The target is a lipoyl-binding domain-containing protein from Paucilactobacillus, possibly a single domain of it, and the starting design is a 64-residue minibinder with three helices. The modelling finds no reliable way for this design to sit on the target, so it begins without assignable contacts. All structures and binding effects described here are inferred by computation, not observed in experiments.

Target sequence: MNQLKKILQQFLAIFNHHSSETYQQNGLQITEKNGLFEVGLTNQILEEVGEISFIKSPDLNDQINQGDQLLDVEGGKVVETFPAPTNGKIVALNSAIIDHPNNLSEQSQQWLVTIKSN

Starting binder sequence: SEYDELMAELAELSEEEKEEYRELIEETREEKEAEYERNRDNGEPGALLMFIGFLIFEKDFDAL

Predicted structure:
Amino acid sequence: MNQLKKILQQFLAIFNHHSSETYQQNGLQITEKNGLFEVGLTNQILEEVGEISFIKSPDLNDQINQGDQLLDVEGGKVVETFPAPTNGKIVALNSAIIDHPNNLSEQSQQWLVTIKSN
Amino acid sequence: SEYDELMAELAELSEEEKEEYRELIEETREEKEAEYERNRDNGEPGALLMFIGFLIFEKDFDAL
């Protein structure tokens, strides 16, 4: 086997051997694996806020601290703010949903931000 | 950490070896993106995480 391919396979093995955990915290649904946190809203919050008109998110590469204001969500029924679940950096944003929040519904959970914890 | 040790080993590659890795990494990224899309369509929680982890690795490698 090519030595270069072996090293890439070592990275993939490191990442693939970690189990993921899915849990809910402060209205967020969170899936964590290898220090990466995929964050979306719980079905309960999607039901409570109703049709979402606006989401305010951090910017890509922003450093955040646990408890900081991570997401602001304005719906037809409520305005709610959600705290960051961990210290870390924003490494991905779901721009398709954030820029067009009417695509998000109570029957479709989708991630909004991904955090790499520090 | 195992990741830090891997990156340190990769930093010692010759420029020719690094170029071969970049080609392999690009091919692998396409594969991981397809895996993400399939897992997303199947509704698997955390479907994005492997792809994002790989993109972070690619960025770190490009900075070597």
């Amino acid at each position: 086997m090519n030595q270069l391919k072996k090293i890439l396979q070592q990275f993939l093995a490191i990442f693939n051997h970690h189990s993921s955990e899915t849990y809910q915290q402060n209205g967020l649904q969170i899936t964590e694996k290898n220090g990466l946190f995929e964050v979306g809203l719980t079905n309960q919050i999607l039901e409570e806020v109703g049709e979402i008109s606006f989401i305010k998110s951090p910017d890509l590469n922003d450093q955040i601290n646990q408890g900081d204001q991570l997401l602001d969500v304005e719906g037809g029924k409520v305005v709610e703010t959600f705290p960051a679940p961990t210290n870390g950096k924003i490494v991905a944003l779901n721009s398709a949903i954030i820029d067009h929040p009417n695509n998000l519904s109570e029957q479709s959970q989708q991630w909004l931000v991904t955090i790499k914890s520090n | 950490s195992e990741y830090d040790e891997l990156m340190a080993e990769l930093a010692e590659l010759s420029e020719e070896e690094k170029e071969e890795y970049r080609e392999l990494i690009e091919e692998t990224r396409e594969e991981k993106e397809a895996e993400y899309e399939r897992n997303r369509d199947n509704g698997e929680p955390g479907a994005l995480l492997m792809f994002i982890g790989f993109l972070i690795f690619e960025k770190d490698f490009d900075a070597l």

Each candidate makes one mutation in the binder and is compared with the running best, initially the starting design.

## Candidate 1: Tyr3Met

Binder Tyr3, in the first helix, has no known partner. What happens when its aromatic ring gives way to flexible methionine?

Result: Predicted binding is about the same, and the complex remains unsettled. The starting design stays the running best.

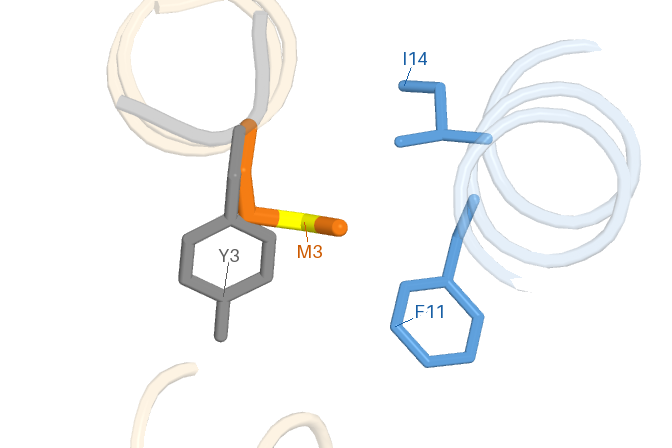
Tyr3Met is shown with target Phe11 and Ile14, the old side chain in gray, the new one in orange and target residues in blue. Dashes in these pictures mark polar contacts in a single prediction; the text goes by what most predictions agree on, which may be fewer bonds.

## Candidate 2: Leu49Gln

Binder Leu49 lies in the third helix, its contacts undefined. How does polar glutamine compare?

Result: The candidate underperforms in silico and is dropped. Neither version docks reliably, so a preference for a nonpolar side chain here is only a tentative inference.

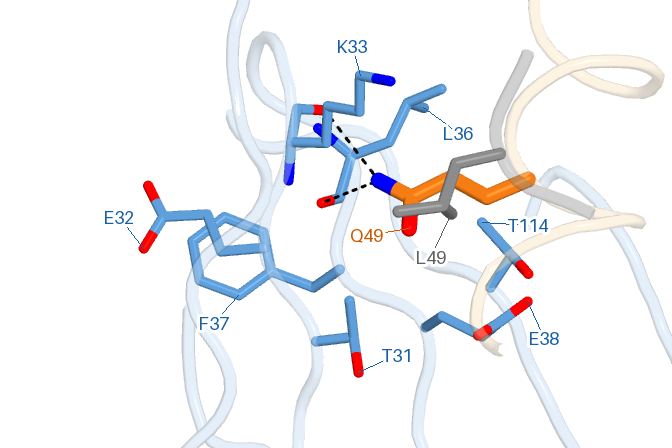
Leu49Gln is shown with target residues including Thr31, Lys33, Leu36 and Glu38.

## Candidate 3: Leu24Val

No contacts can be assigned to binder Leu24, in the second helix. Does shortening it to valine matter?

Result: Little changes in silico. The binder's placement is still uncertain, and leucine stays.

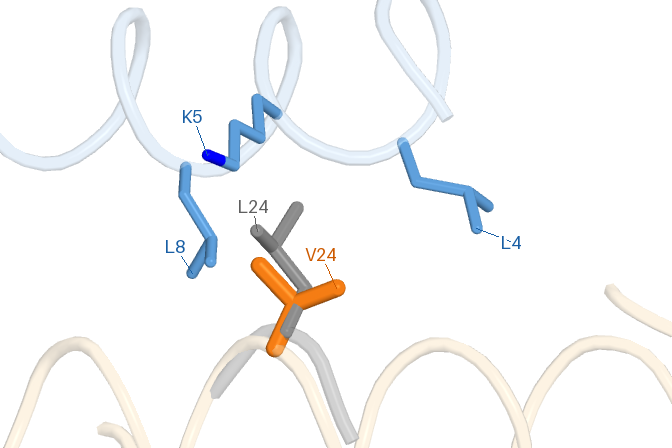
Leu24Val is shown with target Leu4, Lys5 and Leu8.

## Candidate 4: Glu2Leu

Binder Glu2, at the start of the first helix, also has no established partner. What follows from trading its charge for hydrophobic leucine?

Result: The binder is predicted to bind more weakly, so glutamate remains. There is no trustworthy pose to explain why.

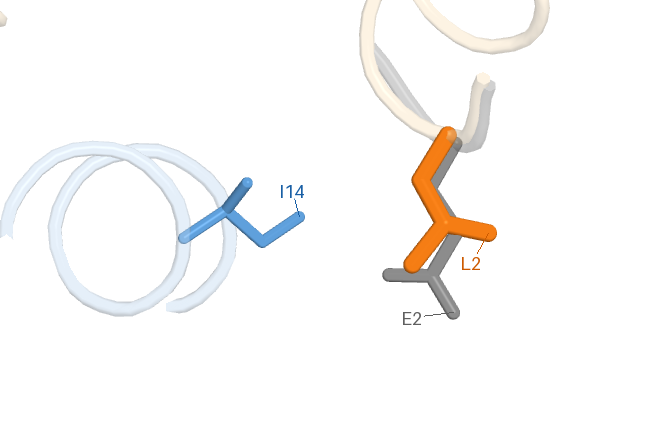
Glu2Leu is shown with target Ile14, the old binder overlaid on the new pose.

## Candidate 5: Tyr3Ile

The contacts of binder Tyr3 remain unknown. How does branched isoleucine fare in its place?

Result: Like methionine, it leaves predicted binding essentially level and the docking unresolved. Tyrosine is retained.

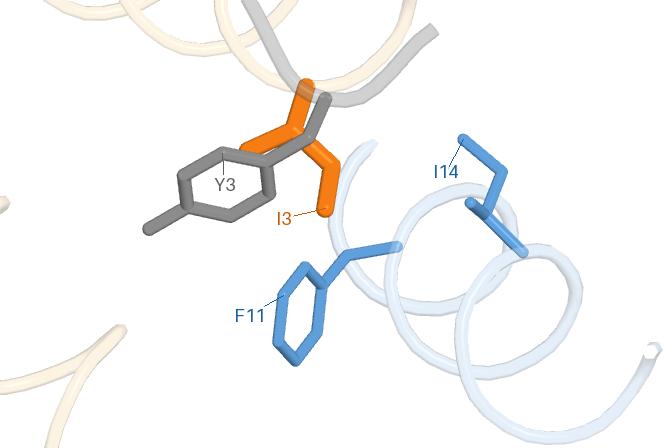
Tyr3Ile is shown with target Phe11 and Ile14.

## Candidate 6: Ala47Leu

Binder Ala47 opens the third helix, with no defined contacts. What does a bulkier side chain do here?

Result: Leucine underperforms alanine in silico and is discarded. With neither version reliably placed, the cause is unclear.

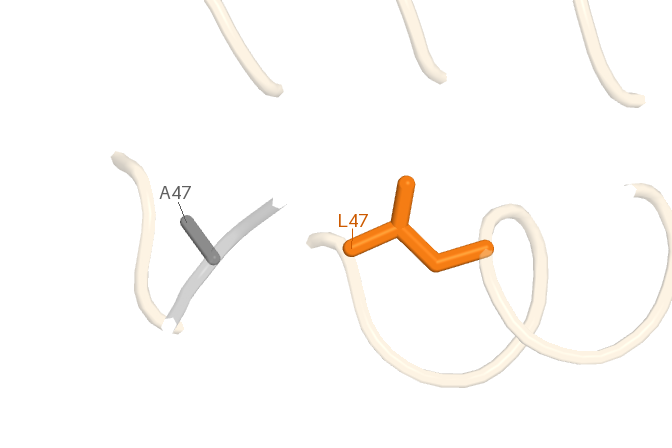
Ala47Leu is shown with the old binder overlaid on the new pose and no target residue near enough to draw.

## Candidate 7: Leu48Met

Binder Leu48, next along the third helix, has no assignable contacts either. What is the effect of unbranched methionine?

Result: This candidate is predicted to bind more tightly and becomes the running best. A credible pose now appears, in which Met48 packs against target Glu38 and Trp111 and forms a backbone hydrogen bond with Glu38. Methionine's reach and flexibility may let it fit beside the tryptophan ring, helping to seat the helix on the target's strands.

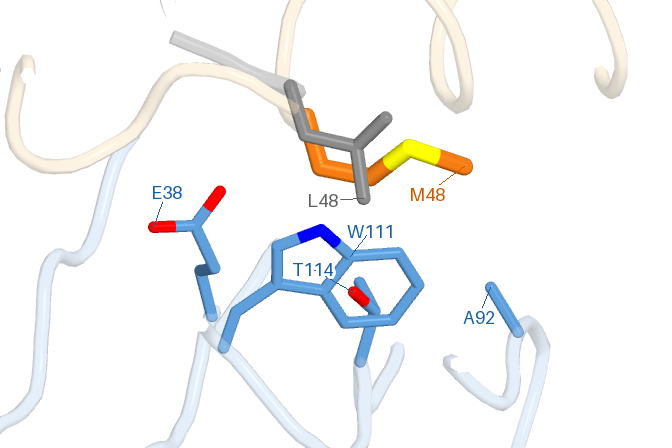
Leu48Met is shown with target Glu38, Ala92, Trp111 and Thr114.

## Candidate 8: Glu9Arg

In the first helix, binder Glu9 only grazes target Gln10. What does reversing its charge do?

Result: Predicted binding hardly moves, so glutamate stays. Arg9 does hydrogen-bond to target Gln10, but the bond may do little more than replace those each side chain would make with water.

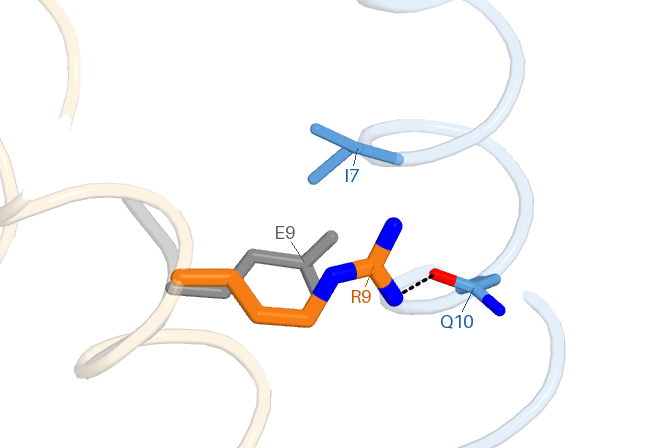
Glu9Arg is shown with target Ile7 and Gln10.

## Candidate 9: Leu49Asn

Binder Leu49 now rests against target Thr31, Lys33, Leu36 and Glu38, all on strands. How does asparagine, similar in shape but polar, compare?

Result: The candidate is predicted to bind far more weakly and is rejected. It no longer docks reliably. Leucine probably packs against target Leu36 and the carbon-rich parts of its polar neighbours, a setting that would suit neither asparagine nor glutamine.

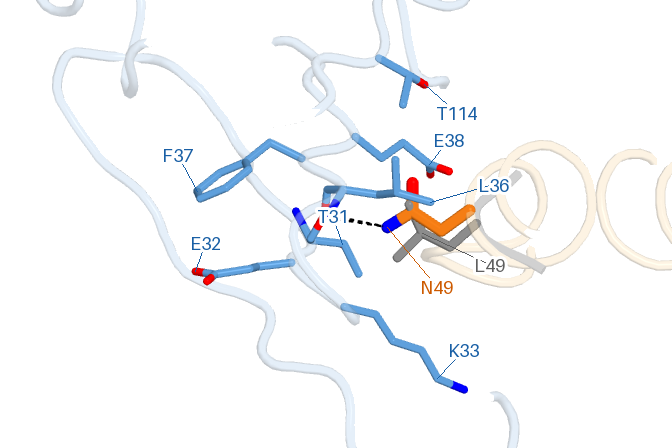
Leu49Asn is shown with target residues including Thr31, Lys33, Leu36 and Glu38.

## Candidate 10: Pro45Tyr

Binder Pro45, in the loop before the third helix, lies against target Thr22. What happens with a large aromatic residue there?

Result: Tyrosine underperforms in silico, and proline stays. The pose becomes uncertain, perhaps because the loop loses proline's rigidity or cannot accommodate the larger ring.

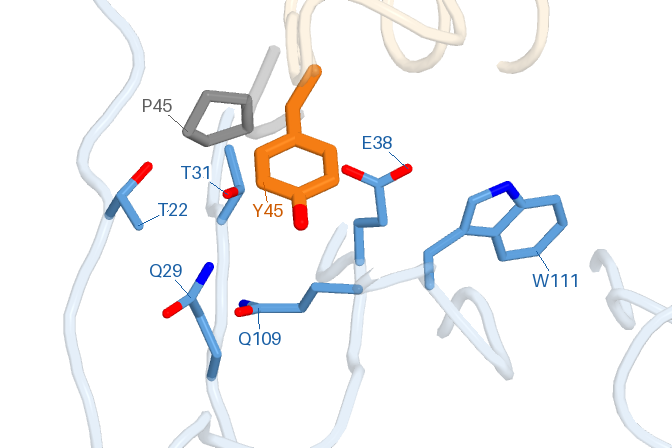
Pro45Tyr is shown with target residues including Thr22, Thr31, Glu38 and Trp111.

## Candidate 11: Tyr21Phe

Binder Tyr21, in the second helix, packs against Leu4 and Ile7 of the target's N-terminal helix. Does removing its hydroxyl make a difference?

Result: The binder is predicted to bind much more tightly, and Phe21 joins Met48 in the running best. The ring keeps its partners and adds target Leu8, while binder Ile56 gains contact with target Lys116. This hydrocarbon patch offers a hydroxyl nothing to bond with, so phenylalanine likely settles in at a lower cost.

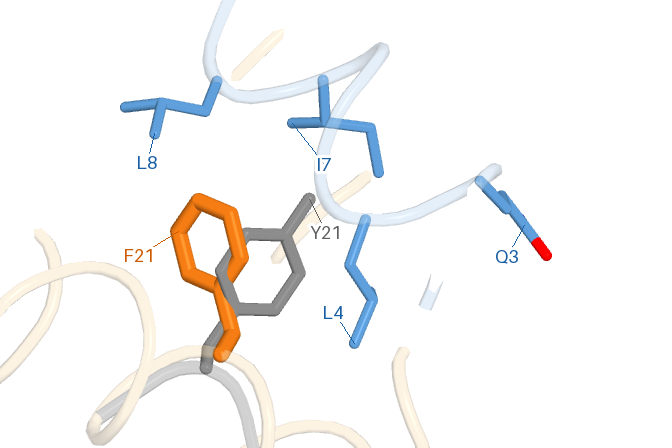
Tyr21Phe is shown with target Gln3, Leu4, Ile7 and Leu8.

## Candidate 12: Leu49Ala

Binder Leu49 still touches target Thr31, Lys33, Leu36 and Glu38. What if it stays nonpolar but shrinks to alanine?

Result: Alanine underperforms by a wide margin in silico, so leucine is kept. The complex loses its defined pose. Taken with glutamine and asparagine, this suggests that the site needs both bulk and hydrophobicity.

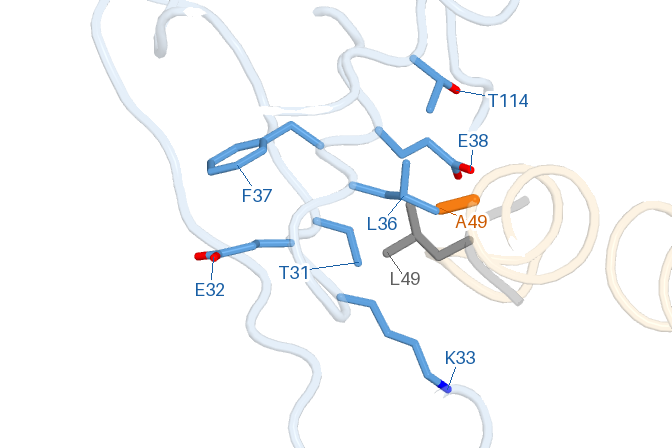
Leu49Ala is shown with target residues including Thr31, Lys33, Leu36 and Glu38.

## Candidate 13: Gly53Ala

Within the third helix, binder Gly53 makes only glancing contact with target Phe11, Phe15 and Leu36. What does adding a methyl group do?

Result: Tighter binding is predicted, and Ala53 is carried into the running best. It packs against target Phe15, although binder Ile56 loses its contact with target Lys116. The methyl plausibly fills a small gap, and alanine also favors a helix more than glycine does.

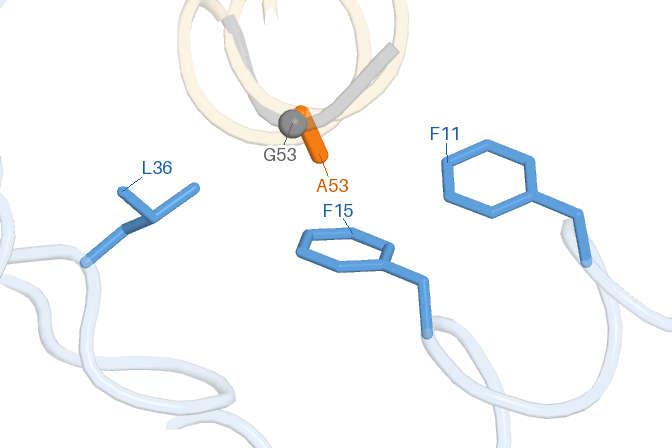
Gly53Ala is shown with target Phe11, Phe15 and Leu36.

## Candidate 14: Glu9Arg

With Phe21 and Ala53 in place, binder Glu9 leans on target Ile7. How does arginine fare in this setting?

Result: The two designs are about even in silico, and the running best stands. Arg9 keeps the Ile7 contact and hydrogen-bonds to target Gln10. Either side chain's carbon stem can probably supply the packing.

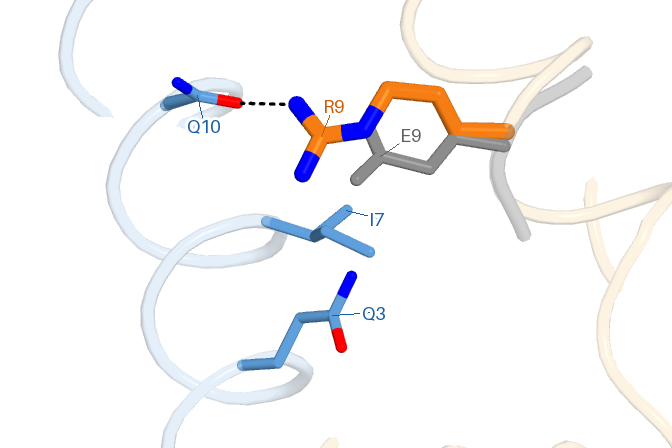
Glu9Arg is shown with target Gln3, Ile7 and Gln10.

## Candidate 15: Gly46Glu

Binder Gly46, in the loop, makes a backbone hydrogen bond to target Glu38. What comes of giving it an acidic side chain?

Result: The candidate is predicted to bind more weakly and is set aside. Glu46 hydrogen-bonds to target Ser20 and packs against Ser20 and Lys33, and binder Pro45 gains target Thr31. However, binder residues 46 and 48 lose their backbone bonds to target Glu38, and binder Lys32 leaves target Leu12. The loop appears to shift, perhaps through lost flexibility or repulsion from Glu38, giving up more than it gains.

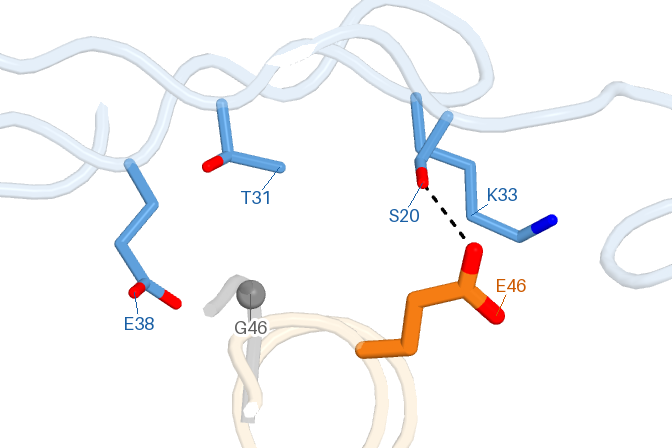
Gly46Glu is shown with target Ser20, Thr31, Lys33 and Glu38.

## Candidate 16: Ile25Leu

Binder Ile25, in the second helix, has no consistent contact with the target. Does its isomer leucine behave differently?

Result: Leucine outperforms it in silico and enters the running best. Leu25 merely brushes target Leu8, and binder Phe54 loses its contact with that residue, so the contacts do not explain the gain. Leucine's greater helix propensity or a better fit within the binder may contribute.

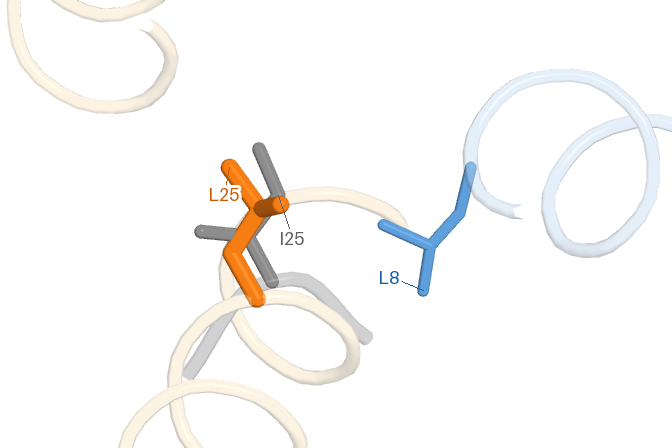
Ile25Leu is shown with target Leu8.

## Candidate 17: Tyr3Arg

Binder Tyr3 now packs against target Phe11. What happens when charged arginine replaces it?

Result: Predicted binding is much the same, and tyrosine stays. Arg3 only skims target Phe11 and Ile14, so close packing here seems dispensable. Methionine and isoleucine were also neutral, though in designs without a settled pose.

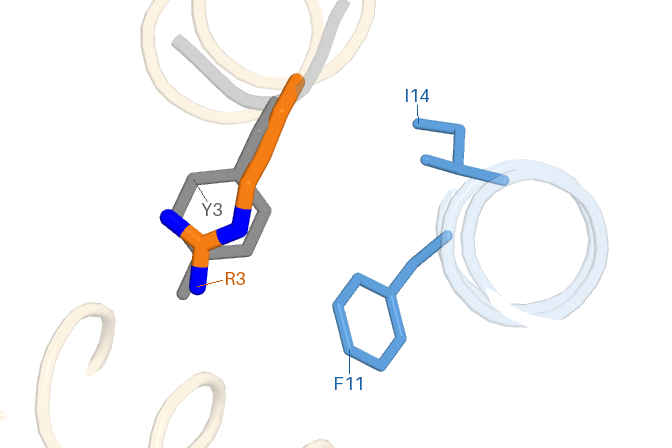
Tyr3Arg is shown with target Phe11 and Ile14.

## Candidate 18: Phe54Met

Binder Phe54, in the third helix, also meets target Phe11. How does methionine do in place of this ring?

Result: Far weaker binding is predicted, so phenylalanine is retained. Met54 still touches target Phe11, and binder Ile56 gains target Leu36. But binder Lys32 loses target Leu12, and binder Ala47 loses its backbone hydrogen bond to target Glu38. These distant changes suggest that the rigid ring helps hold the whole interface in position.

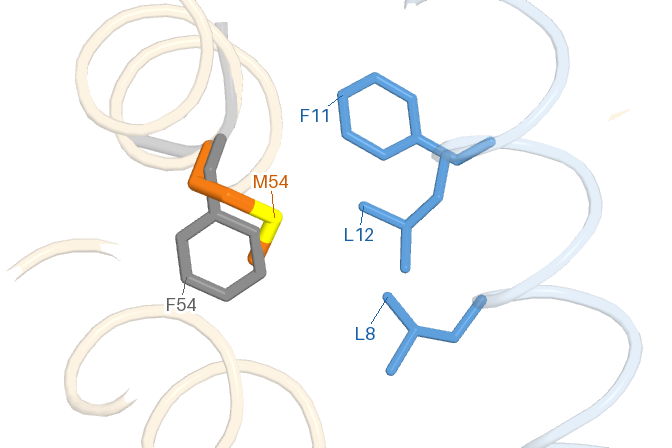
Phe54Met is shown with target Leu8, Phe11 and Leu12.

## Candidate 19: Glu9Arg

In the design carrying Leu25, binder Glu9 still rests on target Ile7. What does arginine do here?

Result: There is again no appreciable change in silico, and the mutation is not adopted. Arg9 packs against target Ile7 and hydrogen-bonds to target Gln10, a bond that brings no clear benefit in any background tried.

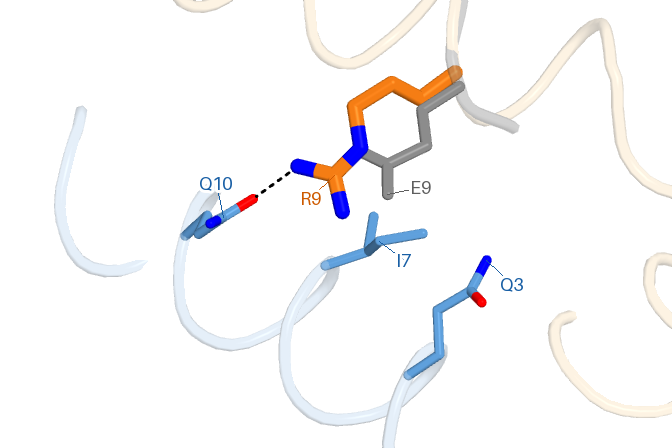
Glu9Arg is shown with target Gln3, Ile7 and Gln10.

## The final design

The overall best is candidate 16, which carries Tyr21Phe+Ile25Leu+Leu48Met+Gly53Ala. It is predicted to bind far more tightly than the starting design, and its modelled interface is well defined.

Final binder sequence: SEYDELMAELAELSEEEKEEFRELLEETREEKEAEYERNRDNGEPGAMLMFIAFLIFEKDFDAL

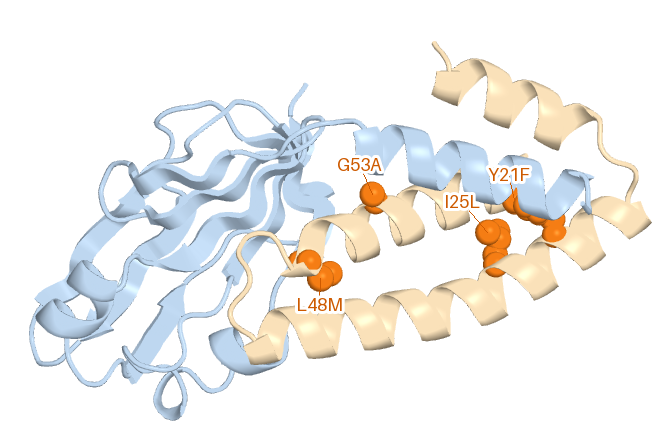
The final complex is shown with the target in pale blue, the binder in pale orange and the side chains that differ from the start as orange spheres.

## What this target wants

The predictions favor a binder that covers two largely hydrophobic surfaces. One is the target's N-terminal helix. Binder Phe21 meets its Leu4, Ile7 and Leu8, and does best without a hydroxyl. Further along, target Phe11 favors phenylalanine over methionine at binder position 54, and target Phe15 favors alanine over glycine at 53. Binder Leu6, Leu10, Leu24, Met50 and Phe57 extend this packing, though their individual contributions are not established. Leucine is preferred to isoleucine at binder position 25, possibly for the binder's own structure.

The other surface comprises the target's strands and nearby Trp111. Here the predictions favor flexible methionine at binder position 48, against target Glu38 and Trp111, and bulky, nonpolar leucine at 49, against target Thr31, Leu36 and Glu38. They also favor keeping binder Pro45, Gly46 and Ala47, with the backbone of residues 46 to 48 hydrogen-bonded to target Glu38.

The changes to avoid, by these predictions, are small or polar residues at binder position 49, larger side chains at 45 to 47, loss of the ring at 54 and, for unclear reasons, leucine at 2. Binder positions 3 and 9 tolerate the substitutions tried but gain nothing from them. Overall, the modelling favors closely fitted nonpolar side chains and preserved backbone bonds over extra side-chain hydrogen bonds.